# Editing a nanobody against adenylate cyclase

The target is adenylate cyclase from Hyphomicrobiales, possibly a single domain of it.

Target sequence: MPFEIERKFLVAGDGWRVDADSGSIIRQAYLANTGKMSLRIRTRDSRATLTMKSAGMGISRLEFEYDIPLDHATALMELREGSIIEKRRHLLPWYGLTWEIDVFQGENDGLVVAEIELPHEDHGFPLPSWIGAEISGDPRYSNASLCKRPFSRWGEAPAGERVADPEM

Starting nanobody, numbered sequentially along the chain: QVQLVESGGGLVQAGGSLRLSCAASGSTFSRYDFGWYRQAPGKERELVAAIDSSGSPDYYADSVKGRFTISRDNAKNTVYLQMNSLKPEDTAVYYCAAFRRYSTPTYWGQGTQVTVSS

Computed backbone of the complex, before any changes:
């Protein structure tokens, strides 16, 4: 059962803060990101993990996660491709589920994303008033993509990117 | 902490109405959000309707919008689901669930059967 099912949204307000926990600092980086999978190092408080995820843009993906020593994670982060993601993750219980609200820092400052893990793809839940657009299918907001093109650079002319220009 | 007992289920012809009740006992009713869930044979349990602690409905499944109404009566410690224009696809066991914000425990009732005949 190593599948993760989640939906991801932009956050359009701060009403979640009154009910959410104080959050924990996450730092993460990618050692590999291929057409089939990604290999991620993450530290959270004093715990470090190595994670492999299948590639994809849907809400269901294959995921394997292993604890590793913190000093190994520190060393491995120096082998990263791209930038380090820095964010504070807040938890908010919601109708038997849990929102993970990530307030990004550093090169992604200004980005706030809410994720919610589901027991199955069709599981319904109320949307809070502070939820904005769903971005589950938008690859730009994946952590792996943010390591390559941080949110701070989205206002710049992207090197090599050939998506439709919104000025038209 | 919170015990939930559903009632009001039964057999009804298509196009008919039923009103489900969920009586809550134990903890402070007014601090809970509530949901009505249903599970048909061979299907996953789905959220049908939800109501927050202030008494505002904040969710209806697309399949029941305009036909079902959730409400609560804090004086009676009871949550209701008014089901109108019932269809055979509404046949399921209906469960009441209570959620307390800032807390992970979810409390469930035992369920009440609703059967809609064509």
């Amino acid at each position: 059962m190593p599948f993760e099912i989640e939906r991801k949204f932009l956050v359009a307000g701060d009403g979640w803060r009154v009910d959410a926990d104080s959050g924990s600092i996450i730092r993460q980086a990618y050692l590999a990101n291929t057409g089939k999978m990604s290999l991620r190092i993450r530290t959270r408080d004093s715990r470090a993990t190595l994670t492999m995820k299948s590639a994809g843009m849907g809400i269901s993906r294959l995921e394997f996660e292993y604890d590793i020593p913190l000093d190994h994670a520190t060393a491995l982060m120096e082998l990263r491709e791209g930038s380090i993601i820095e964010k504070r993750r807040h938890l908010l219980p919601w109708y038997g589920l849990t929102w993970e609200i990530d307030v990004f820092q550093g090169e992604n400052d200004g980005l706030v994303v809410a994720e919610i893990e589901l027991p199955h793809e069709d599981h319904g839940f109320p949307l809070p008033s502070w939820i904005g657009a769903e971005i589950s299918g938008d690859p730009r907001y994946s952590n792996a993509s943010l390591c390559k093109r941080p949110f701070s650079r989205w206002g710049e002319a992207p090197a090599g990117e050939r998506v439709a220009d919104p000025e038209m | 902490q919170v015990q939930l007992v559903e009632s009001g289920g039964g057999l009804v012809q298509a196009g008919g109405s039923l009103r489900l009740s969920c009586a809550a006992s134990g903890s402070t009713f007014s601090r809970y959000d509530f949901g009505w869930y249903r599970q048909a044979p061979g299907k996953e349990r789905e959220l049908v309707a939800a109501i927050d602690s202030s008494g505002s409905p904040d969710y209806y499944a697309d399949s029941v919008k305009g036909r079902f109404t959730i409400s609560r009566d804090n004086a009676k410690n009871t949550v209701y689901l008014q089901m109108n224009s019932l269809k055979p696809e509404d046949t399921a066991v209906y469960y009441c669930a209570a959620f307390r914000r800032y807390s992970t425990p979810t409390y469930w009732g035992q369920g009440t059967q609703v059967t809609v005949s064509s």

All structures and binding changes described here are computed predictions, not experimental observations.

## 1. Y59L

Problem: What happens when leucine replaces the binder's tyrosine 59 in CDR2?

Solution: Y59L is predicted to be harmful. Y59 lies against a target loop made of G124, F125 and P126, while the leucine version cannot be placed reliably on the target. A broad, flat ring probably covers this loop better than a short, branched side chain. The starting nanobody remains the working design.

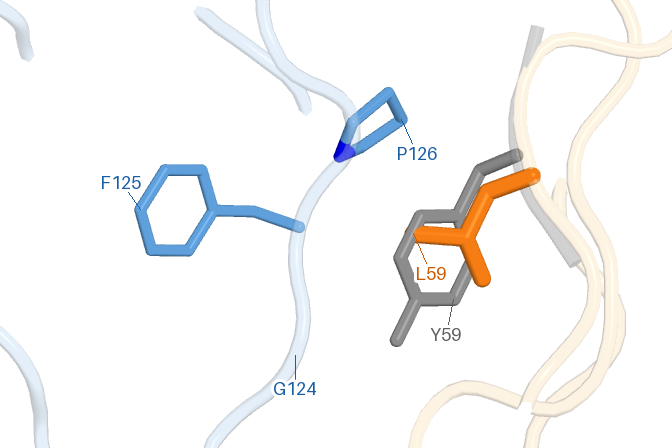
Y59L beside target G124, F125 and P126, with the old side chain in gray, the new one in orange and the target's residues in blue. Only one of the repeated predictions is pictured each time, with dashes for its possible hydrogen bonds; the discussion ignores those that don't recur across predictions.

## 2. D33S, D58E and F99T

Problem: How does a candidate fare with D33S in CDR1, D58E in CDR2 and F99T in CDR3?

Solution: Predicted affinity decreases sharply, and the edits are dropped. The original residues all meet target Y95. D33 rests against it, D58 hydrogen-bonds to it while touching target P126, and F99 covers it along with target G96. The candidate has no dependable binding pose. Shortening two side chains and lengthening the hydrogen-bonding one may dismantle the fit around Y95, but no single edit can be blamed.

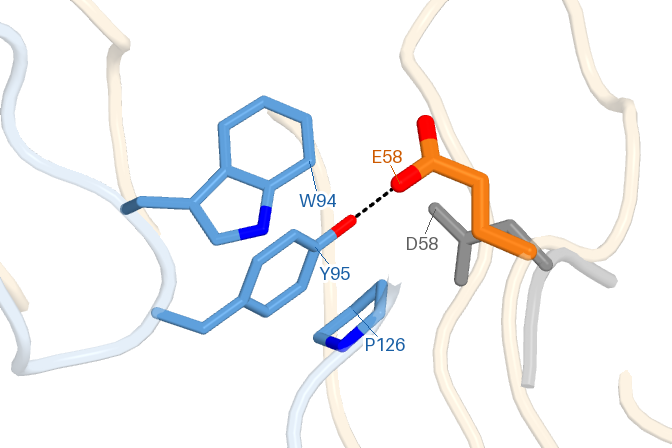
D58E with target W94, Y95 and P126.

## 3. R100D

Problem: What does reversing a charge in the binder's CDR3 with R100D do?

Solution: The edit is expected to enhance affinity, and it enters the working design. R100 has no persistent contact with the target, and D100 only grazes target P93. Binder Y102 also stops packing against target D19. These contacts do not explain the gain, which could come indirectly from the loop's shape or charge.

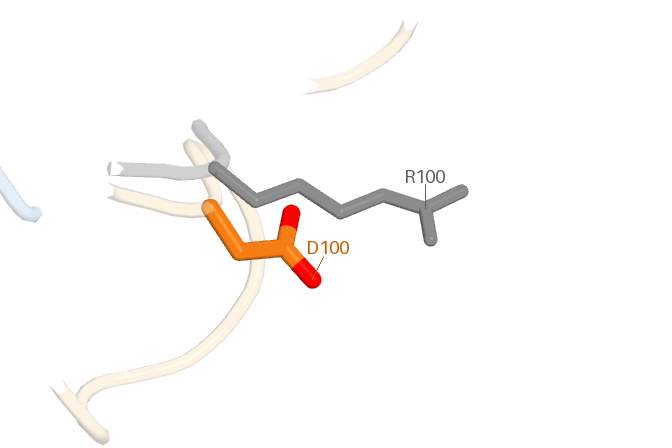
Close-up of R100D in the binder.

## 4. S103D

Problem: What is the effect of placing an aspartate further along CDR3, with S103D?

Solution: This candidate is far inferior by the score and is set aside. Binder S103 only brushes target P93, yet with aspartate there the model finds no convincing pose. So faint a contact explains little. The added negative charge may disturb the loop, whose neighboring residues engage the target's acidic D19.

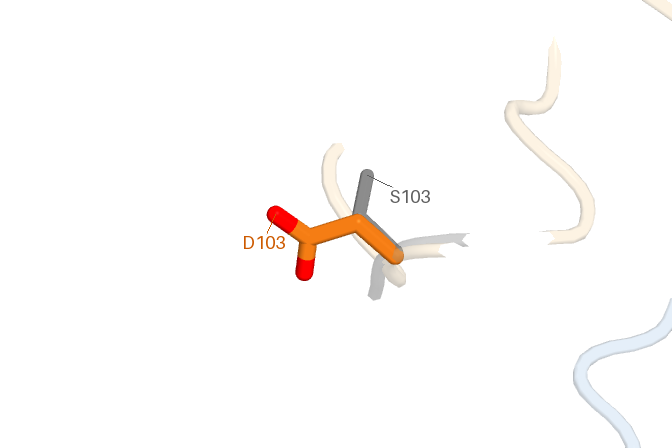
Close-up of S103D in the binder.

## 5. Y59L

Problem: How does Y59L behave now that the binder carries D100?

Solution: It is expected to reduce affinity greatly. The tyrosine's packing against target G124, F125 and P126 again gives way to an uncertain pose. The CDR3 edit apparently offers no substitute for this ring, so the working design keeps Y59.

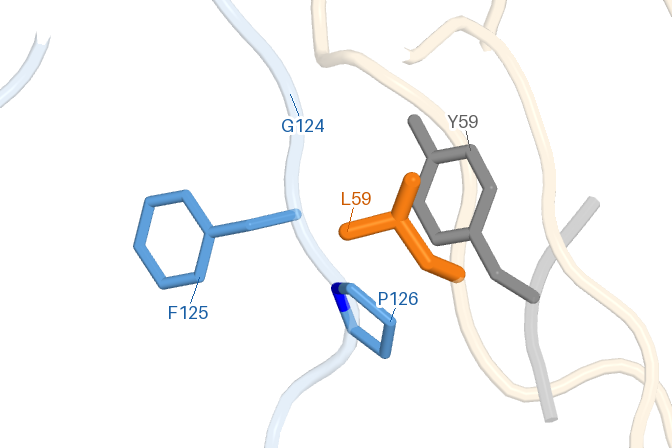
Y59L with target G124, F125 and P126.

## 6. Y102R

Problem: What follows from exchanging tyrosine for arginine in CDR3, with Y102R?

Solution: Predicted affinity increases greatly, and R102 is carried forward. Binder Y102 offers a hydrogen bond to target D19. Arginine forms a salt bridge with D19, packs against it and hydrogen-bonds to the backbone of target V18. Its length and positively charged tip likely suit this helical patch, which presents both an acid and an accessible backbone.

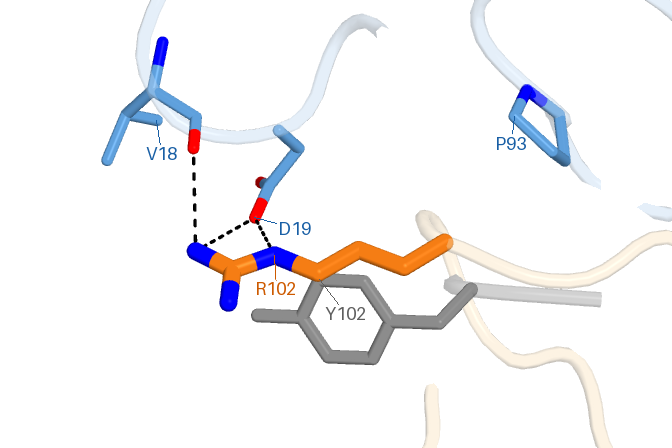
Y102R with target V18, D19 and P93.

## 7. S53R, T104P and P105K

Problem: What comes of combining S53R in CDR2 with T104P and P105K in CDR3?

Solution: The combination is predicted to be helpful, and all three edits join the working design. Binder S53 makes no lasting target contact, whereas R53 reaches target D19 and forms a salt bridge. Position 104 skims target P93 as either threonine or proline, and position 105 has no steady partner before or after.

The new charge pair is a plausible source of the gain. Moving a proline can also reshape CDR3, however, and none of these edits is tested alone.

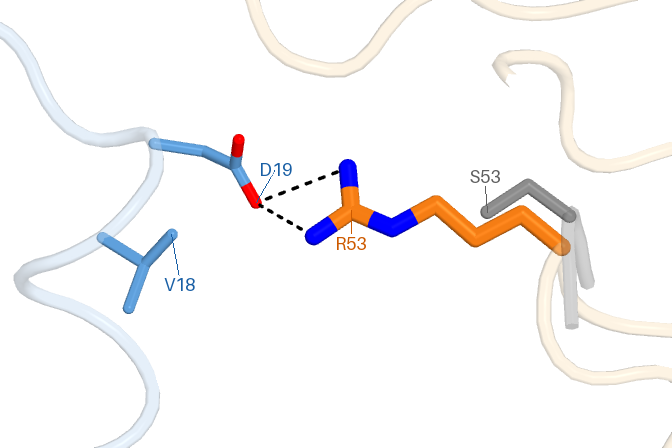
S53R with target V18 and D19.

## 8. R102Y

Problem: What happens if R102Y returns this CDR3 position to tyrosine?

Solution: The reversal is predicted to be harmless, with no clear gain, so R102 stays. Tyrosine gives up the salt bridge to target D19 and the bond to the target's V18 backbone, but it hydrogen-bonds to D19 and packs against it.

The same two residues differ greatly in candidate 6, before the binder acquires R53, P104 and K105. One reading is that R53 now supplies positive charge at D19, making R102 less necessary.

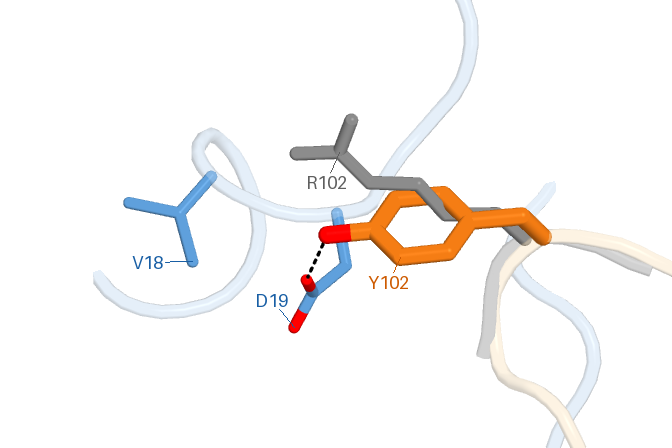
R102Y with target V18 and D19.

## 9. Y59I

Problem: How does isoleucine perform at the binder's CDR2 position 59?

Solution: Y59I is expected to reduce affinity and is not kept. Isoleucine still touches target P126 but loses the tyrosine's contact with target G124 and F125. Together with the leucine results, this suggests that being hydrophobic is not enough here: the side chain needs the reach and flat face of a ring.

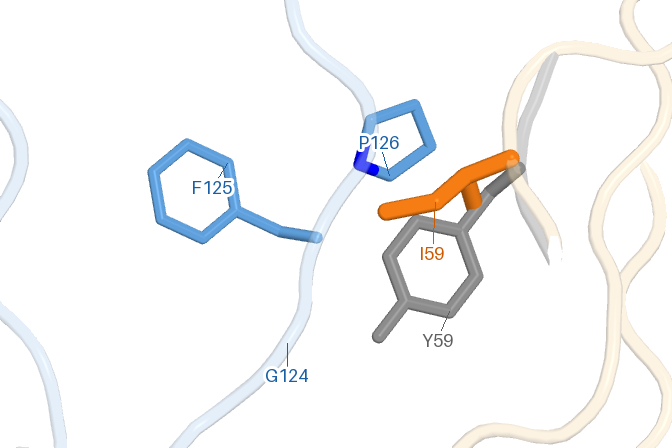
Y59I with target G124, F125 and P126.

## 10. F99N

Problem: What does F99N do by putting a small polar residue in place of a CDR3 phenylalanine?

Solution: Predicted affinity decreases, so F99 is retained. The phenylalanine lies across target Y95 and G96, while asparagine reaches only Y95. Binder framework residue L47 gains contact with target P126, but that is not enough to compensate. Since glycine has no side chain, G96 likely offers a flat surface that a ring covers better than an amide does.

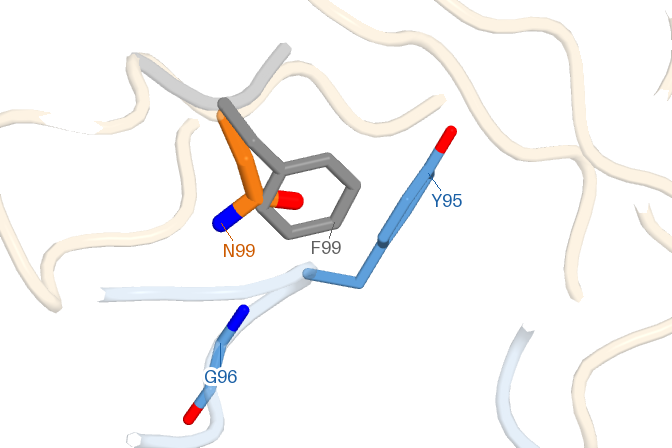
F99N with target Y95 and G96.

## 11. R102L

Problem: What is the result of a nonpolar side chain at binder position 102, through R102L?

Solution: Predicted affinity is essentially unchanged, and the working design keeps its arginine. Leucine still packs against target D19, though it can form neither the salt bridge nor the hydrogen bond to the target's V18 backbone. Packing alone seems sufficient at this stage, perhaps because binder R53 and R101 are available to pair with D19.

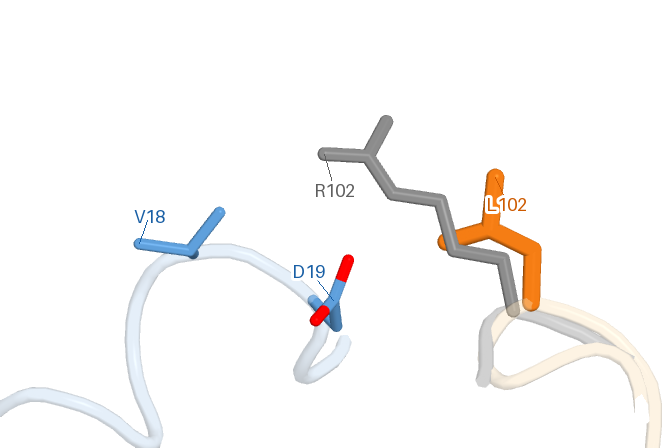
R102L with target V18 and D19.

## 12. A50M

Problem: How does the binder respond when A50M lengthens a side chain in CDR2?

Solution: The edit is predicted to be very harmful and is discarded. A50 sits against target Y95, and with methionine there no trustworthy pose emerges. Alanine's methyl group probably fills the available space, so a longer side chain would crowd the target's ring.

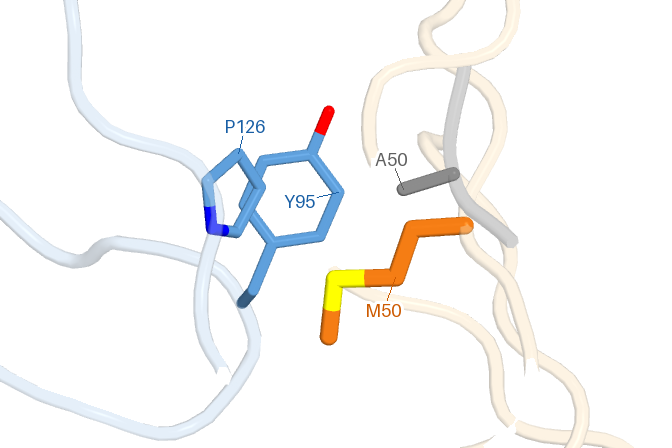
A50M with target Y95 and P126.

## 13. F34Y

Problem: What does adding a hydroxyl in the binder's CDR1 with F34Y do?

Solution: The candidate is about level with the working design by the score, and F34 stays. Either ring makes only marginal contact with target Y95. The hydroxyl finds no new partner on the target, which is consistent with the neutral result.

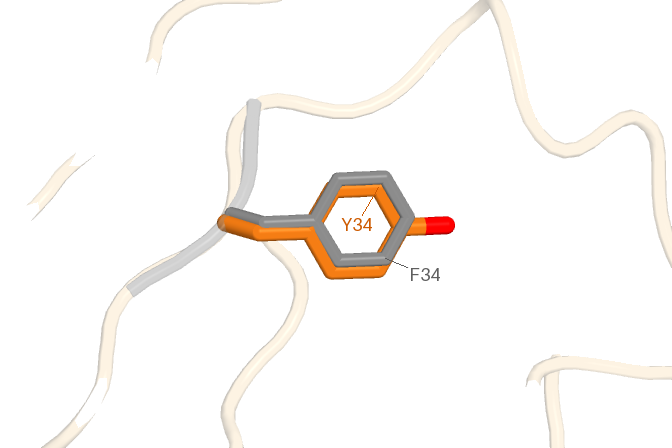
Close-up of F34Y in the binder.

## 14. Y59F

Problem: What happens when Y59F removes the hydroxyl from the binder's tyrosine 59?

Solution: This edit is predicted to be harmless, though it offers no advantage and is not adopted. Phenylalanine preserves the packing against target G124, F125 and P126. Set beside leucine and isoleucine, it indicates that the aromatic ring matters and the hydroxyl is dispensable.

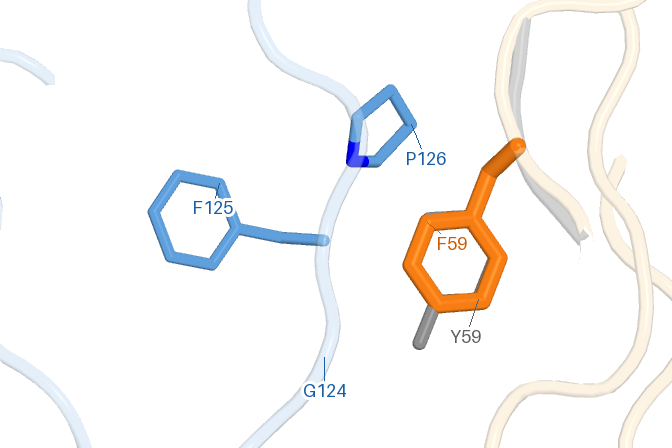
Y59F with target G124, F125 and P126.

## 15. I51L

Problem: How does I51L, a swap between isomers in the binder's CDR2, fare?

Solution: No real change in affinity is expected, so I51 remains. Both side chains sit at the fringe of target Y95. With the same size, similar hydrophobicity and so little contact, the swap probably leaves the interface much as it is.

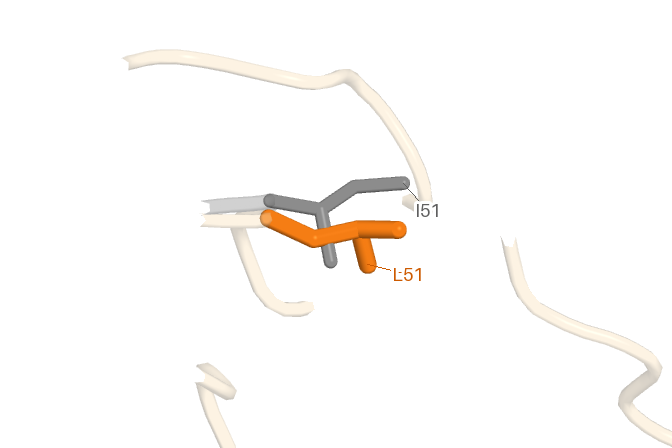
Close-up of I51L in the binder.

## 16. R102H

Problem: What does histidine do at CDR3 position 102?

Solution: With R102H, predicted affinity holds roughly steady, and the working design is unchanged. Histidine packs against target D19 and hydrogen-bonds to it, but lacks arginine's salt bridge and its bond to the target's V18 backbone. Like tyrosine and leucine, it suggests that this position is tolerant once R53, P104 and K105 are present.

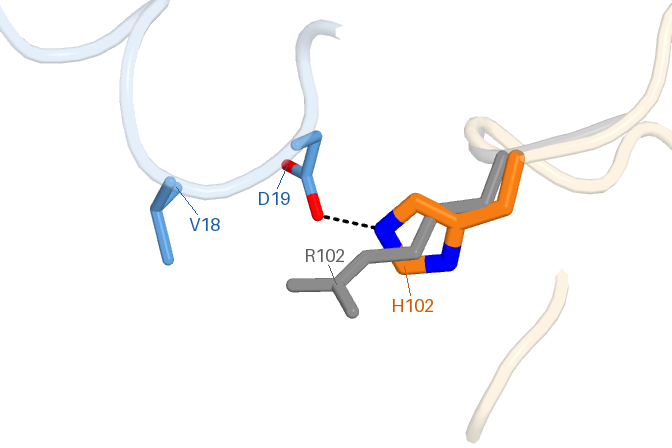
R102H with target V18 and D19.

## The final design

The best design overall is candidate 7, which carries S53R, R100D, Y102R, T104P and P105K. It is far superior to the starting nanobody by the score, and its interface is predicted with confidence.

Final sequence: QVQLVESGGGLVQAGGSLRLSCAASGSTFSRYDFGWYRQAPGKERELVAAIDRSGSPDYYADSVKGRFTISRDNAKNTVYLQMNSLKPEDTAVYYCAAFDRRSPKTYWGQGTQVTVSS

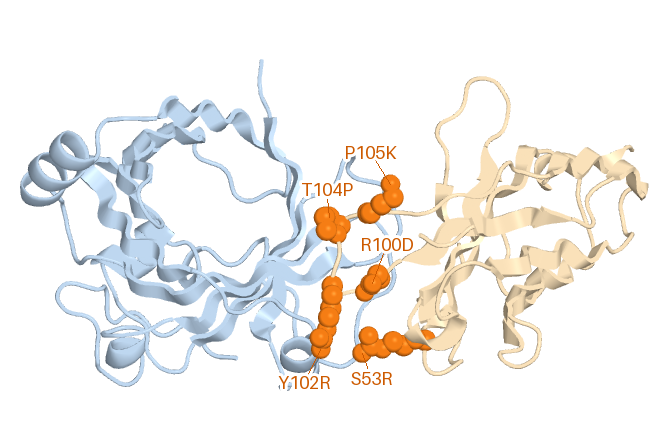
The whole final complex, with the target in pale blue, the binder in pale orange and the side chains that differ from the start as orange spheres.

## What this target wants from a binder

The predictions favor a close fit around target Y95, provided by binder D33, A50, D58 and F99. That means a small side chain at 50 and a ring at 99 that also covers target G96. D33 and the hydrogen-bonding D58 are sensible to keep, although they are changed only as part of a group. Against target G124, F125 and P126, binder position 59 should be aromatic, with tyrosine and phenylalanine about equal.

At target D19, the predictions favor positive charge, supplied by binder R53, R101 and R102, with R101 also resting on target W94. Arginine at 102 brings a large predicted gain before the edits at 53, 104 and 105. Afterward, tyrosine, leucine and histidine do about as well. Aspartate is preferred to arginine at 100, for reasons the contacts leave open.

The changes to avoid are branched aliphatic residues at 59, a long side chain such as methionine at 50, a small polar one such as asparagine at 99, and aspartate at 103.